The surface this nanobody covers is a patch of short helices and adjoining loops on an FMN-binding negative transcriptional regulator from Aureispira. It mixes acidic, basic and amide side chains with a tryptophan and a proline. The structures are all computed, and each change in binding reflects how a prediction rates the variant's interface, with nothing measured.

The target sequence is: MYIPSKFKLEDEAQIRAYIRQYPFATLITSSNNHPIATHLPFILEQEGDQWYLLGHMAKANPQWQLLEETQPLVIFQEPHAYISPSFYEKEENVPTWNYIAVHVYGQAELLPTNNQAIAVLEKTIEVFEKDFQVQWKKLDDAYKKRLLKGMVAFRIEIKTLEGKEKLSQNKTEQERQTISDGLLQSNDSSAQQLGEIMKNKL

The starting nanobody is: EVQLVESGGGLVQAGESLRLSCAASGSNISDAWIGWYRQPPGKQREGVAAIDEDDDTFYAESVKGRFAISKANAKNTVYLQMNSLRPEDTAVYYCKVTYDSGSYWGQGTQVTVSS

The predicted pose of the binder on its target:
Amino acid sequence: MYIPSKFKLEDEAQIRAYIRQYPFATLITSSNNHPIATHLPFILEQEGDQWYLLGHMAKANPQWQLLEETQPLVIFQEPHAYISPSFYEKEENVPTWNYIAVHVYGQAELLPTNNQAIAVLEKTIEVFEKDFQVQWKKLDDAYKKRLLKGMVAFRIEIKTLEGKEKLSQNKTEQERQTISDGLLQSNDSSAQQLGEIMKNKL
Amino acid sequence: EVQLVESGGGLVQAGESLRLSCAASGSNISDAWIGWYRQPPGKQREGVAAIDEDDDTFYAESVKGRFAISKANAKNTVYLQMNSLRPEDTAVYYCKVTYDSGSYWGQGTQVTVSS
Repeated sequence: MYIPSKFKLEDEAQIRAYIRQYPFATLITSSNNHPIATHLPFILEQEGDQWYLLGHMAKANPQWQLLEETQPLVIFQEPHAYISPSFYEKEENVPTWNYIAVHVYGQAELLPTNNQAIAVLEKTIEVFEKDFQVQWKKLDDAYKKRLLKGMVAFRIEIKTLEGKEKLSQNKTEQERQTISDGLLQSNDSSAQQLGEIMKNKL
Repeated sequence: EVQLVESGGGLVQAGESLRLSCAASGSNISDAWIGWYRQPPGKQREGVAAIDEDDDTFYAESVKGRFAISKANAKNTVYLQMNSLRPEDTAVYYCKVTYDSGSYWGQGTQVTVSS
């Protein structure tokens, strides 16, 4: 990812915090100069000193057949918002976008056995809908097996984390305050979240 | 130690058939997920067929209807029946066996399909 130095996020703990808060991502693989993309949430997990992204996709999606043999790219690109020139003190400003972006390069491993796949689903429930765990435990094994037949579970060992925060850092403190206040008043939740992020850094 | 030995490769003409075998030792394949992969000359290795713990099968689109995966648990062996072979099927074919604890690969068998 192209990252100007003033927008570069060096703190890997902060990058991982963004992944946890905005887990819906784009998984990209390339074969014979042809990219394939899938949109899915990822779960961030640590094993010893190593970090992983856990995911699953439909078994009908052919991307998993090449996944272990390619270097995947995972893109997290939330939140984002348009920044109006009306926030600036000088008329010589242009429209732009503020945003958070995270790129992950890694090595994929399929988790295709029934026990491996069920463990990924159970972690997904724990992270996204913890209260469903009670109902999940009551479901019979035949039903759970049918769910597993439609999916392929996998993990990506994180090799490279790249983070970008474009939050008007090149503007004056007064301009950043005005932008933050304007975003907080938006009806768009992504803009509101950027407004909060900018406000907390002021 | 788990070992996988592929066999049954060779030189054949287009339209002919081959049957590949993957004999496992040191573990029982009945509870494993098993895949066949191939590496064409100068290309990345790609998944071709798979059979899961419940004997359900999956195929790459390029081989669907021509290839069939099966296993014989009593022989601890997985098969790939390859019918109506094409020059594009020329590759080194590998079997992969995945258990809950990890995966194992064979060393591969060469299949060459001439026109």

Numbering runs sequentially along each chain, without an antibody scheme. The binder's CDR2 faces the target's K59, N114, K145 and K149, while CDR3 lies along P112 to Q116 and reaches E68. From CDR1, W33 rests on the target's W64 and P112, and framework residues R45 and G47 meet its E69 and Q65. Each variant is built on the working design, the best so far, which is initially the starting nanobody.

We begin with E53Q in CDR2, where the glutamate lies against the target's T113 and N114 and hydrogen-bonds to the N114 backbone. The variant is predicted to underperform the working design. Glutamine bonds to the P112 backbone instead, and the binder's D52 and D54 lose their salt bridges to the target's lysines. E53 probably helps hold this acidic loop in register.

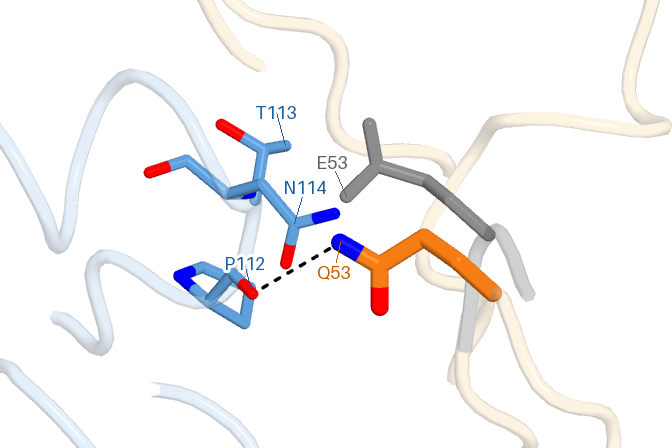
E53Q beside the target's P112, T113 and N114, with the old side chain gray, the new one orange and target residues blue. Each close-up shows one of several predicted models, with close polar atoms joined by dashes; the text counts only contacts that most of the models share.

Y99D changes a CDR3 residue that makes a backbone hydrogen bond with the target's Q116. If we introduce it, we see looser predicted binding. Aspartate only grazes T113 and Q116, and the binder also loses the bond from D100 to Q116 and the bridge from D52 to K149. A side chain can evidently matter even when its visible contact is a backbone bond.

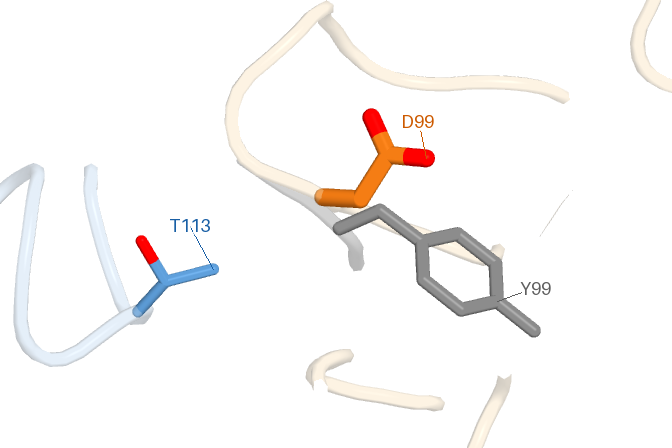
Y99D near the target's T113.

I29V and S30A alter CDR1 positions with no steady target contact, and come with E53D, which shortens the glutamate lying on the target's T113 and N114. With these in place, the binder is predicted to fall far behind the working design. D53 bonds to N114 but leaves T113, while D52 loses K149 and D100 loses Q116. Shorter reach could explain this, though the CDR1 edits may also disturb their own loop.

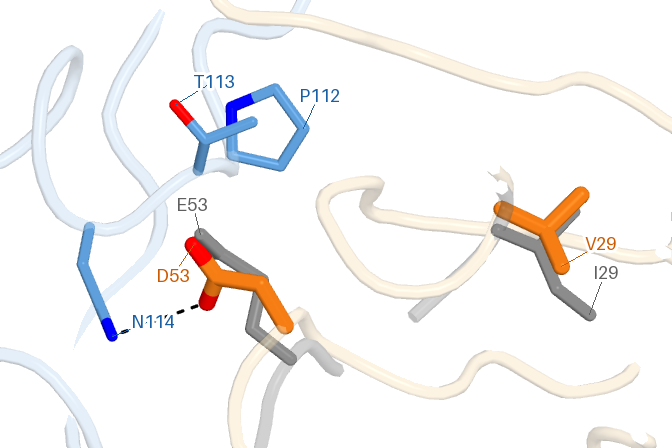
E53D and I29V, with the target's P112, T113 and N114.

F58N, T98S and D100E come together. F58 rests on the target's K59 and T98 on P112, while D100 hydrogen-bonds to T113, N115 and, through the backbone, Q116. The edits leave predicted affinity about unchanged, and the working design stays. N58 and S98 keep their predecessors' partners, and E100 holds only N115. Keeping a polar partner for that asparagine may suffice here, although gains and losses could be cancelling.

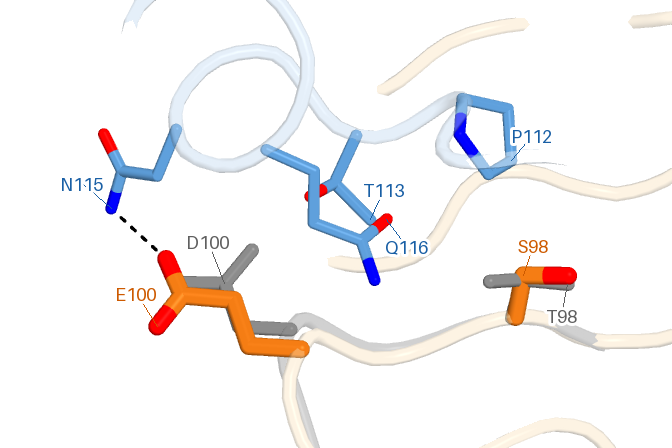
D100E and T98S, with the target's P112, T113, N115 and Q116.

D100S, on its own, shortens the aspartate that engages the target's T113, N115 and Q116. Set against the working design, it comes out worse in the prediction. Serine keeps only the hydrogen bond to T113, and is probably too short to cover N115 as well.

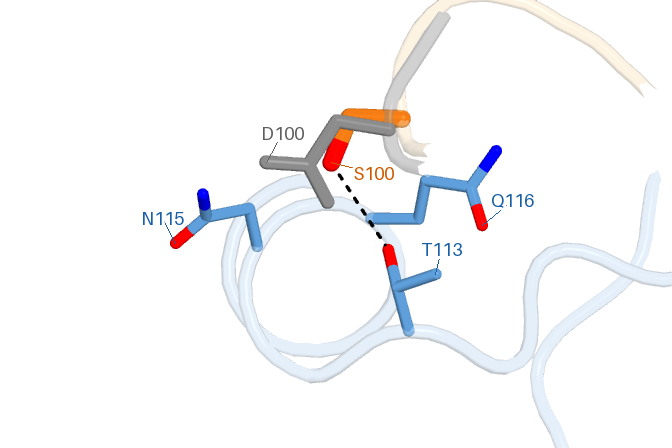
D100S with the target's T113, N115 and Q116.

D100V puts a branched, nonpolar side chain among those same polar partners. Introduce it, and the expected binding is far looser. The complex no longer has a reliable predicted arrangement, so there are no contacts to read. Valine cannot hydrogen-bond through its side chain, which plausibly leaves the target's hydroxyl and amide groups unsatisfied.

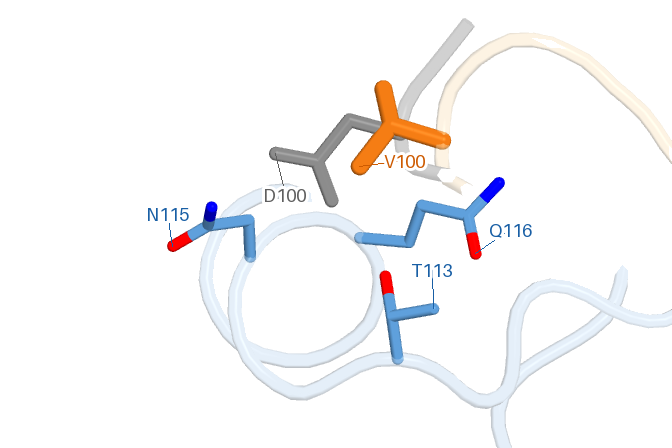
D100V with the target's T113, N115 and Q116.

Next are D56E, Y59H and K96T. The binder's D56 forms a salt bridge with the target's K149, its Y59 just brushes Q65, and its K96 pairs with E68. With all three edits, the binder is predicted to underperform the working design. E56 merely leans on K149, while H59 and T96 have no steady partner. Losing the charge pair with E68 is a reasonable suspect, but nothing isolates it.

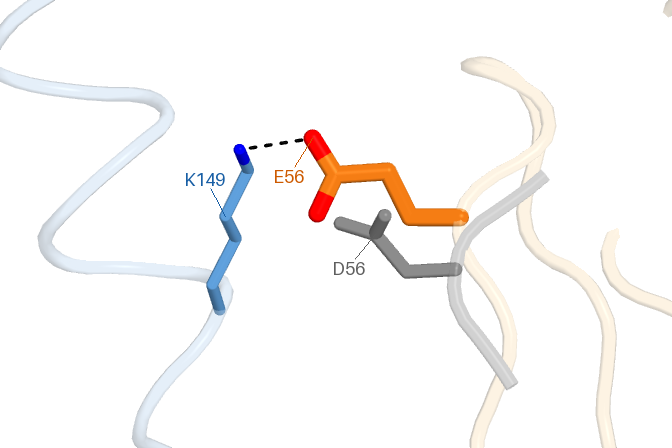
D56E beside the target's K149.

Y99S swaps the tyrosine whose backbone bonds with the target's Q116 for a small, neutral residue. The edit compromises predicted affinity. The binder's E53 gains a hydrogen bond to N114, but the losses are those seen with aspartate: both bonds to Q116 and the D52 salt bridge. Since charged and neutral replacements behave alike, the tyrosine's bulk probably helps shape CDR3.

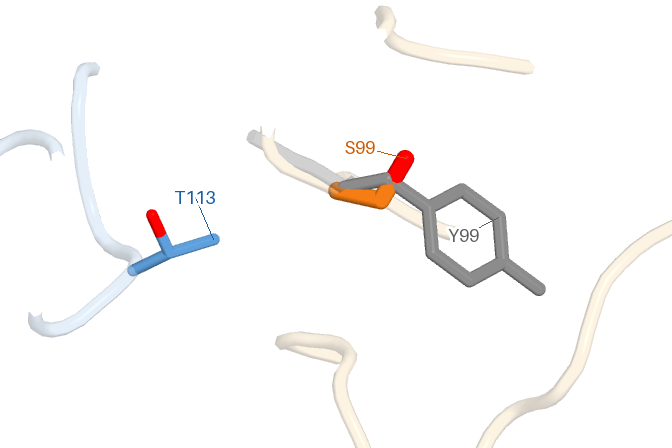
Y99S near the target's T113.

D56Q, T98Y and D100L replace the residues that meet the target's K149, P112 and the T113 to Q116 stretch, respectively. This set is predicted to stand far below the working design. Q56 touches K149 without a salt bridge, Y98 spreads over E68, L110 and P112 and bonds to E68, and L100 hardly reaches its neighbors. Given the valine result, a nonpolar residue at 100 is the likeliest liability.

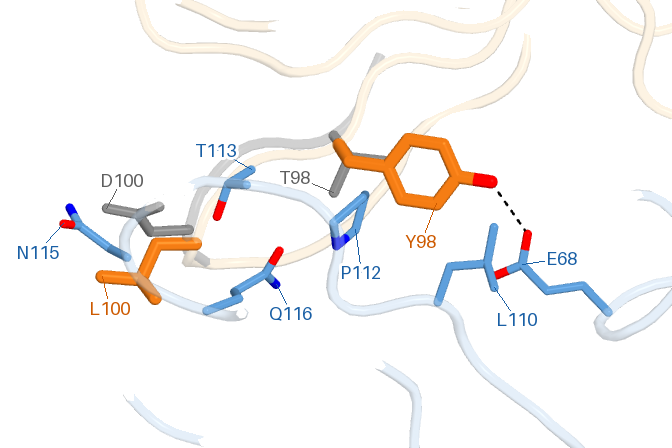
T98Y and D100L, with the target's E68, L110, P112, T113, N115 and Q116.

E53T, Y59Q and T98L alter the binder's contacts with T113 and N114, its light touch on Q65, and its seat on P112. If we make these edits, predicted binding becomes much looser. No dependable pose emerges, so contacts cannot explain the result, though replacing E53 is already costly in isolation.

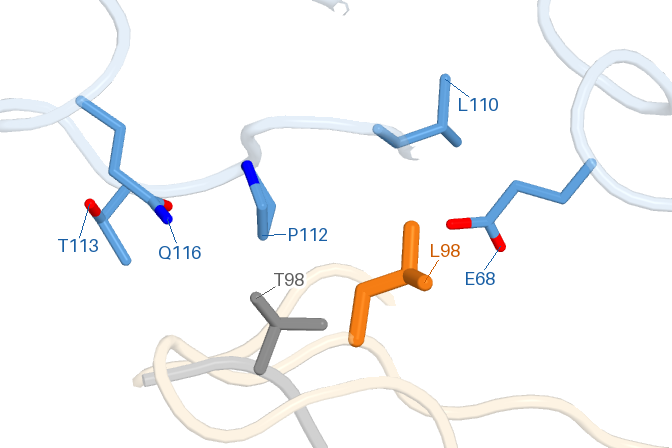
T98L with the target's E68, L110, P112, T113 and Q116.

E53S, D56Q and F58Y all fall in CDR2, at residues touching the target's T113 and N114, K149, and K59, respectively. So edited, the binder is predicted to trail the working design by a wide margin. Y58 hydrogen-bonds to K59 and reaches W64, but S53 and Q56 lose steady contact, D52 and D54 let go of K149, and D100 loses Q116. The local gain apparently cannot offset the release of the acidic loop.

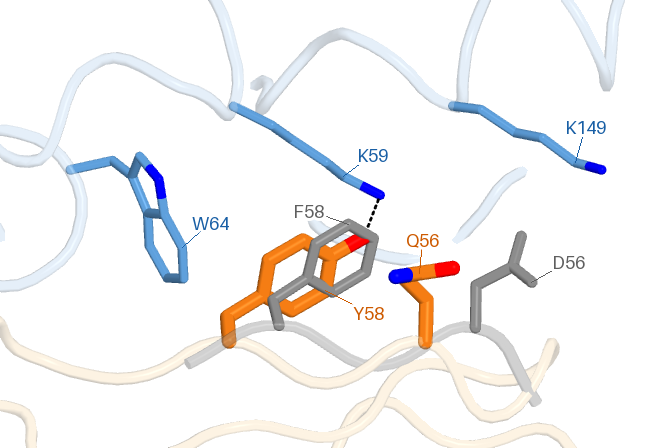
F58Y and D56Q, with the target's K59, W64 and K149.

D56S, Y59L and D100N change the salt bridge to the target's K149, the glancing contact with Q65, and the hydrogen bonds to T113, N115 and Q116. Together they boost predicted affinity, and all three are carried into the working design. S56 still touches K149, L59 has no steady partner, and N100 bonds to T113 while lying against N115. Elsewhere, the binder's E46 gains contact with L66 and its F58 with Q65. Better seating on that helix may be the benefit, but no single edit can claim it. Neither 56 nor 100 has to be charged in this combination.

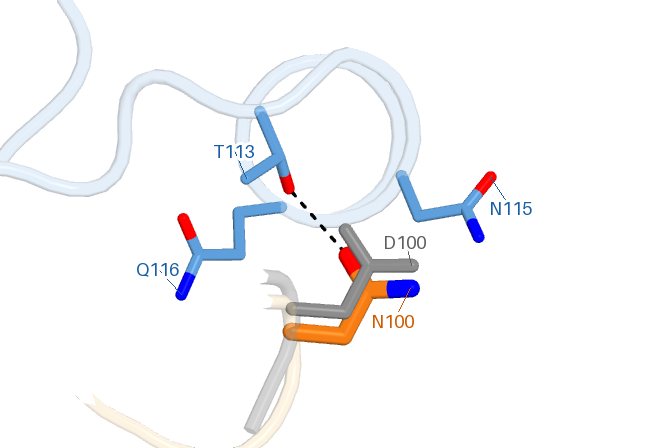
D100N with the target's T113, N115 and Q116.

F58L replaces a ring that now lies across the target's K59, W64 and Q65. The variant's predicted standing is far below the new working design. Leucine keeps K59 and W64 but misses Q65, and the binder loses both E46's contact with L66 and G47's backbone bond to Q65. The ring may brace the framework against this helix. That need could depend on context, since asparagine was tolerated in an earlier combination.

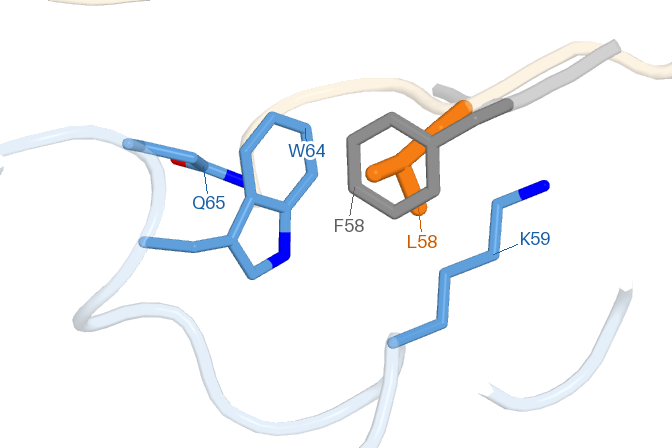
F58L with the target's K59, W64 and Q65.

E53Q, D54T and S56W return to CDR2. E53 lies on the target's T113 and N114, D54 bonds to N114 and bridges K145 and K149, and S56 touches K149. Introducing them gives far looser predicted binding, with no trustworthy pose. Removing two carboxylates near the lysines and adding a bulky indole could each contribute.

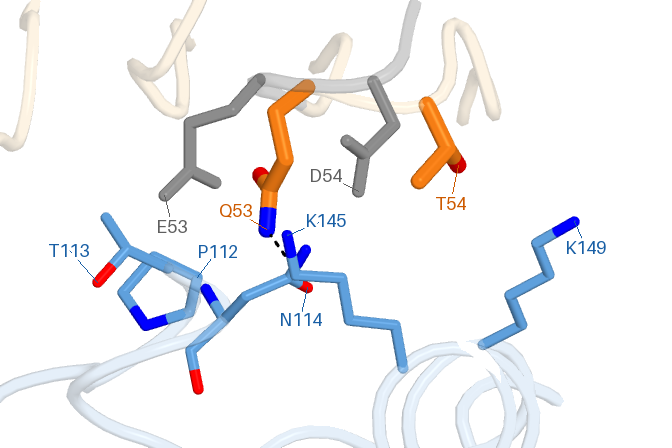
E53Q and D54T, with the target's P112, T113, N114, K145 and K149.

D52Y, E53Y and N100H put rings in place of the salt bridge to the target's K149, the contacts with T113 and N114, and those with T113 and N115. With them, the binder is predicted to do far worse than the working design. Its placement is again uncertain, so crowding and lost charge pairing are only plausible explanations.

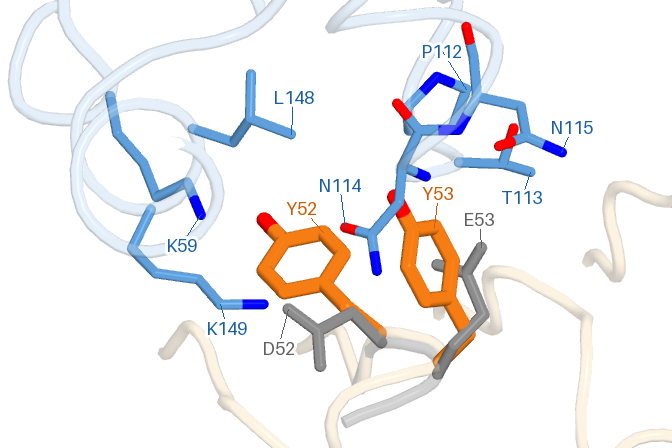
E53Y and D52Y, with the variant laid onto the earlier design's pose beside the target's K59, P112 to N115, L148 and K149.

T98Y, by itself, enlarges the CDR3 threonine that rests on the target's P112. The edit raises predicted affinity and joins the working design. The tyrosine lies over L110, P112 and E68 and hydrogen-bonds to E68, probably suiting a site that offers a nonpolar floor with a carboxylate at its edge. It made the same contacts alongside D56Q and D100L, whose costs may have hidden its benefit.

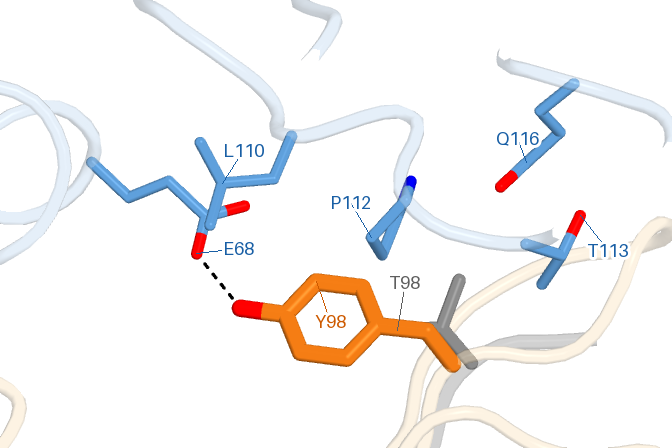
T98Y with the target's E68, L110, P112, T113 and Q116.

The best design overall therefore carries D56S, Y59L, T98Y and D100N. It is predicted to bind far better than the starting nanobody, and its interface is modelled with confidence.

Its sequence is: EVQLVESGGGLVQAGESLRLSCAASGSNISDAWIGWYRQPPGKQREGVAAIDEDDSTFLAESVKGRFAISKANAKNTVYLQMNSLRPEDTAVYYCKVYYNSGSYWGQGTQVTVSS

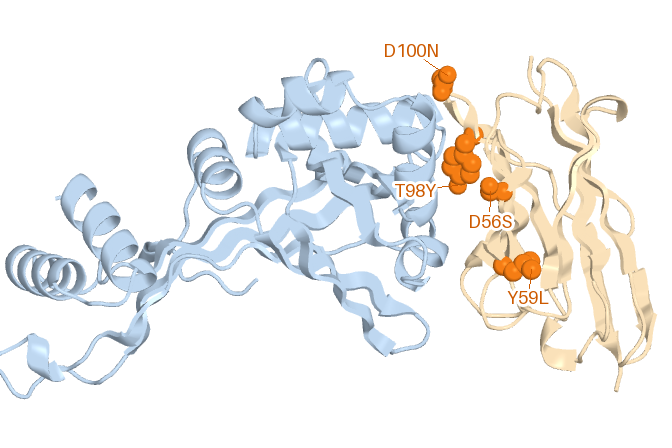
The final complex, with the target pale blue, the binder pale orange and side chains that differ from the start as orange spheres.

For this target, the predictions favor an acidic CDR2, with the binder's D52 and D54 facing the target's K149 and K145, and a full-length glutamate at 53 against T113 and N114. Position 56 can be a small, neutral serine. In CDR3 they favor tyrosine at 98 to cover L110 and P112 and bond to E68, tyrosine at 99 to preserve the backbone bond with Q116, and a polar residue such as asparagine at 100 that reaches N115. In the improved design, the binder's F58 is best kept against the target's K59, W64 and Q65. W33, R45, G47 and K96 supply the packing, backbone bond and salt bridges along the target's W64 to E69 helix, though none is tested by a single edit.

The predictions argue against nonpolar or very short side chains at 100, small residues at 99, leucine at 58, and any of the tested replacements for E53. They also disfavor combinations that trade the acids at 52 to 54 for neutral or bulky groups.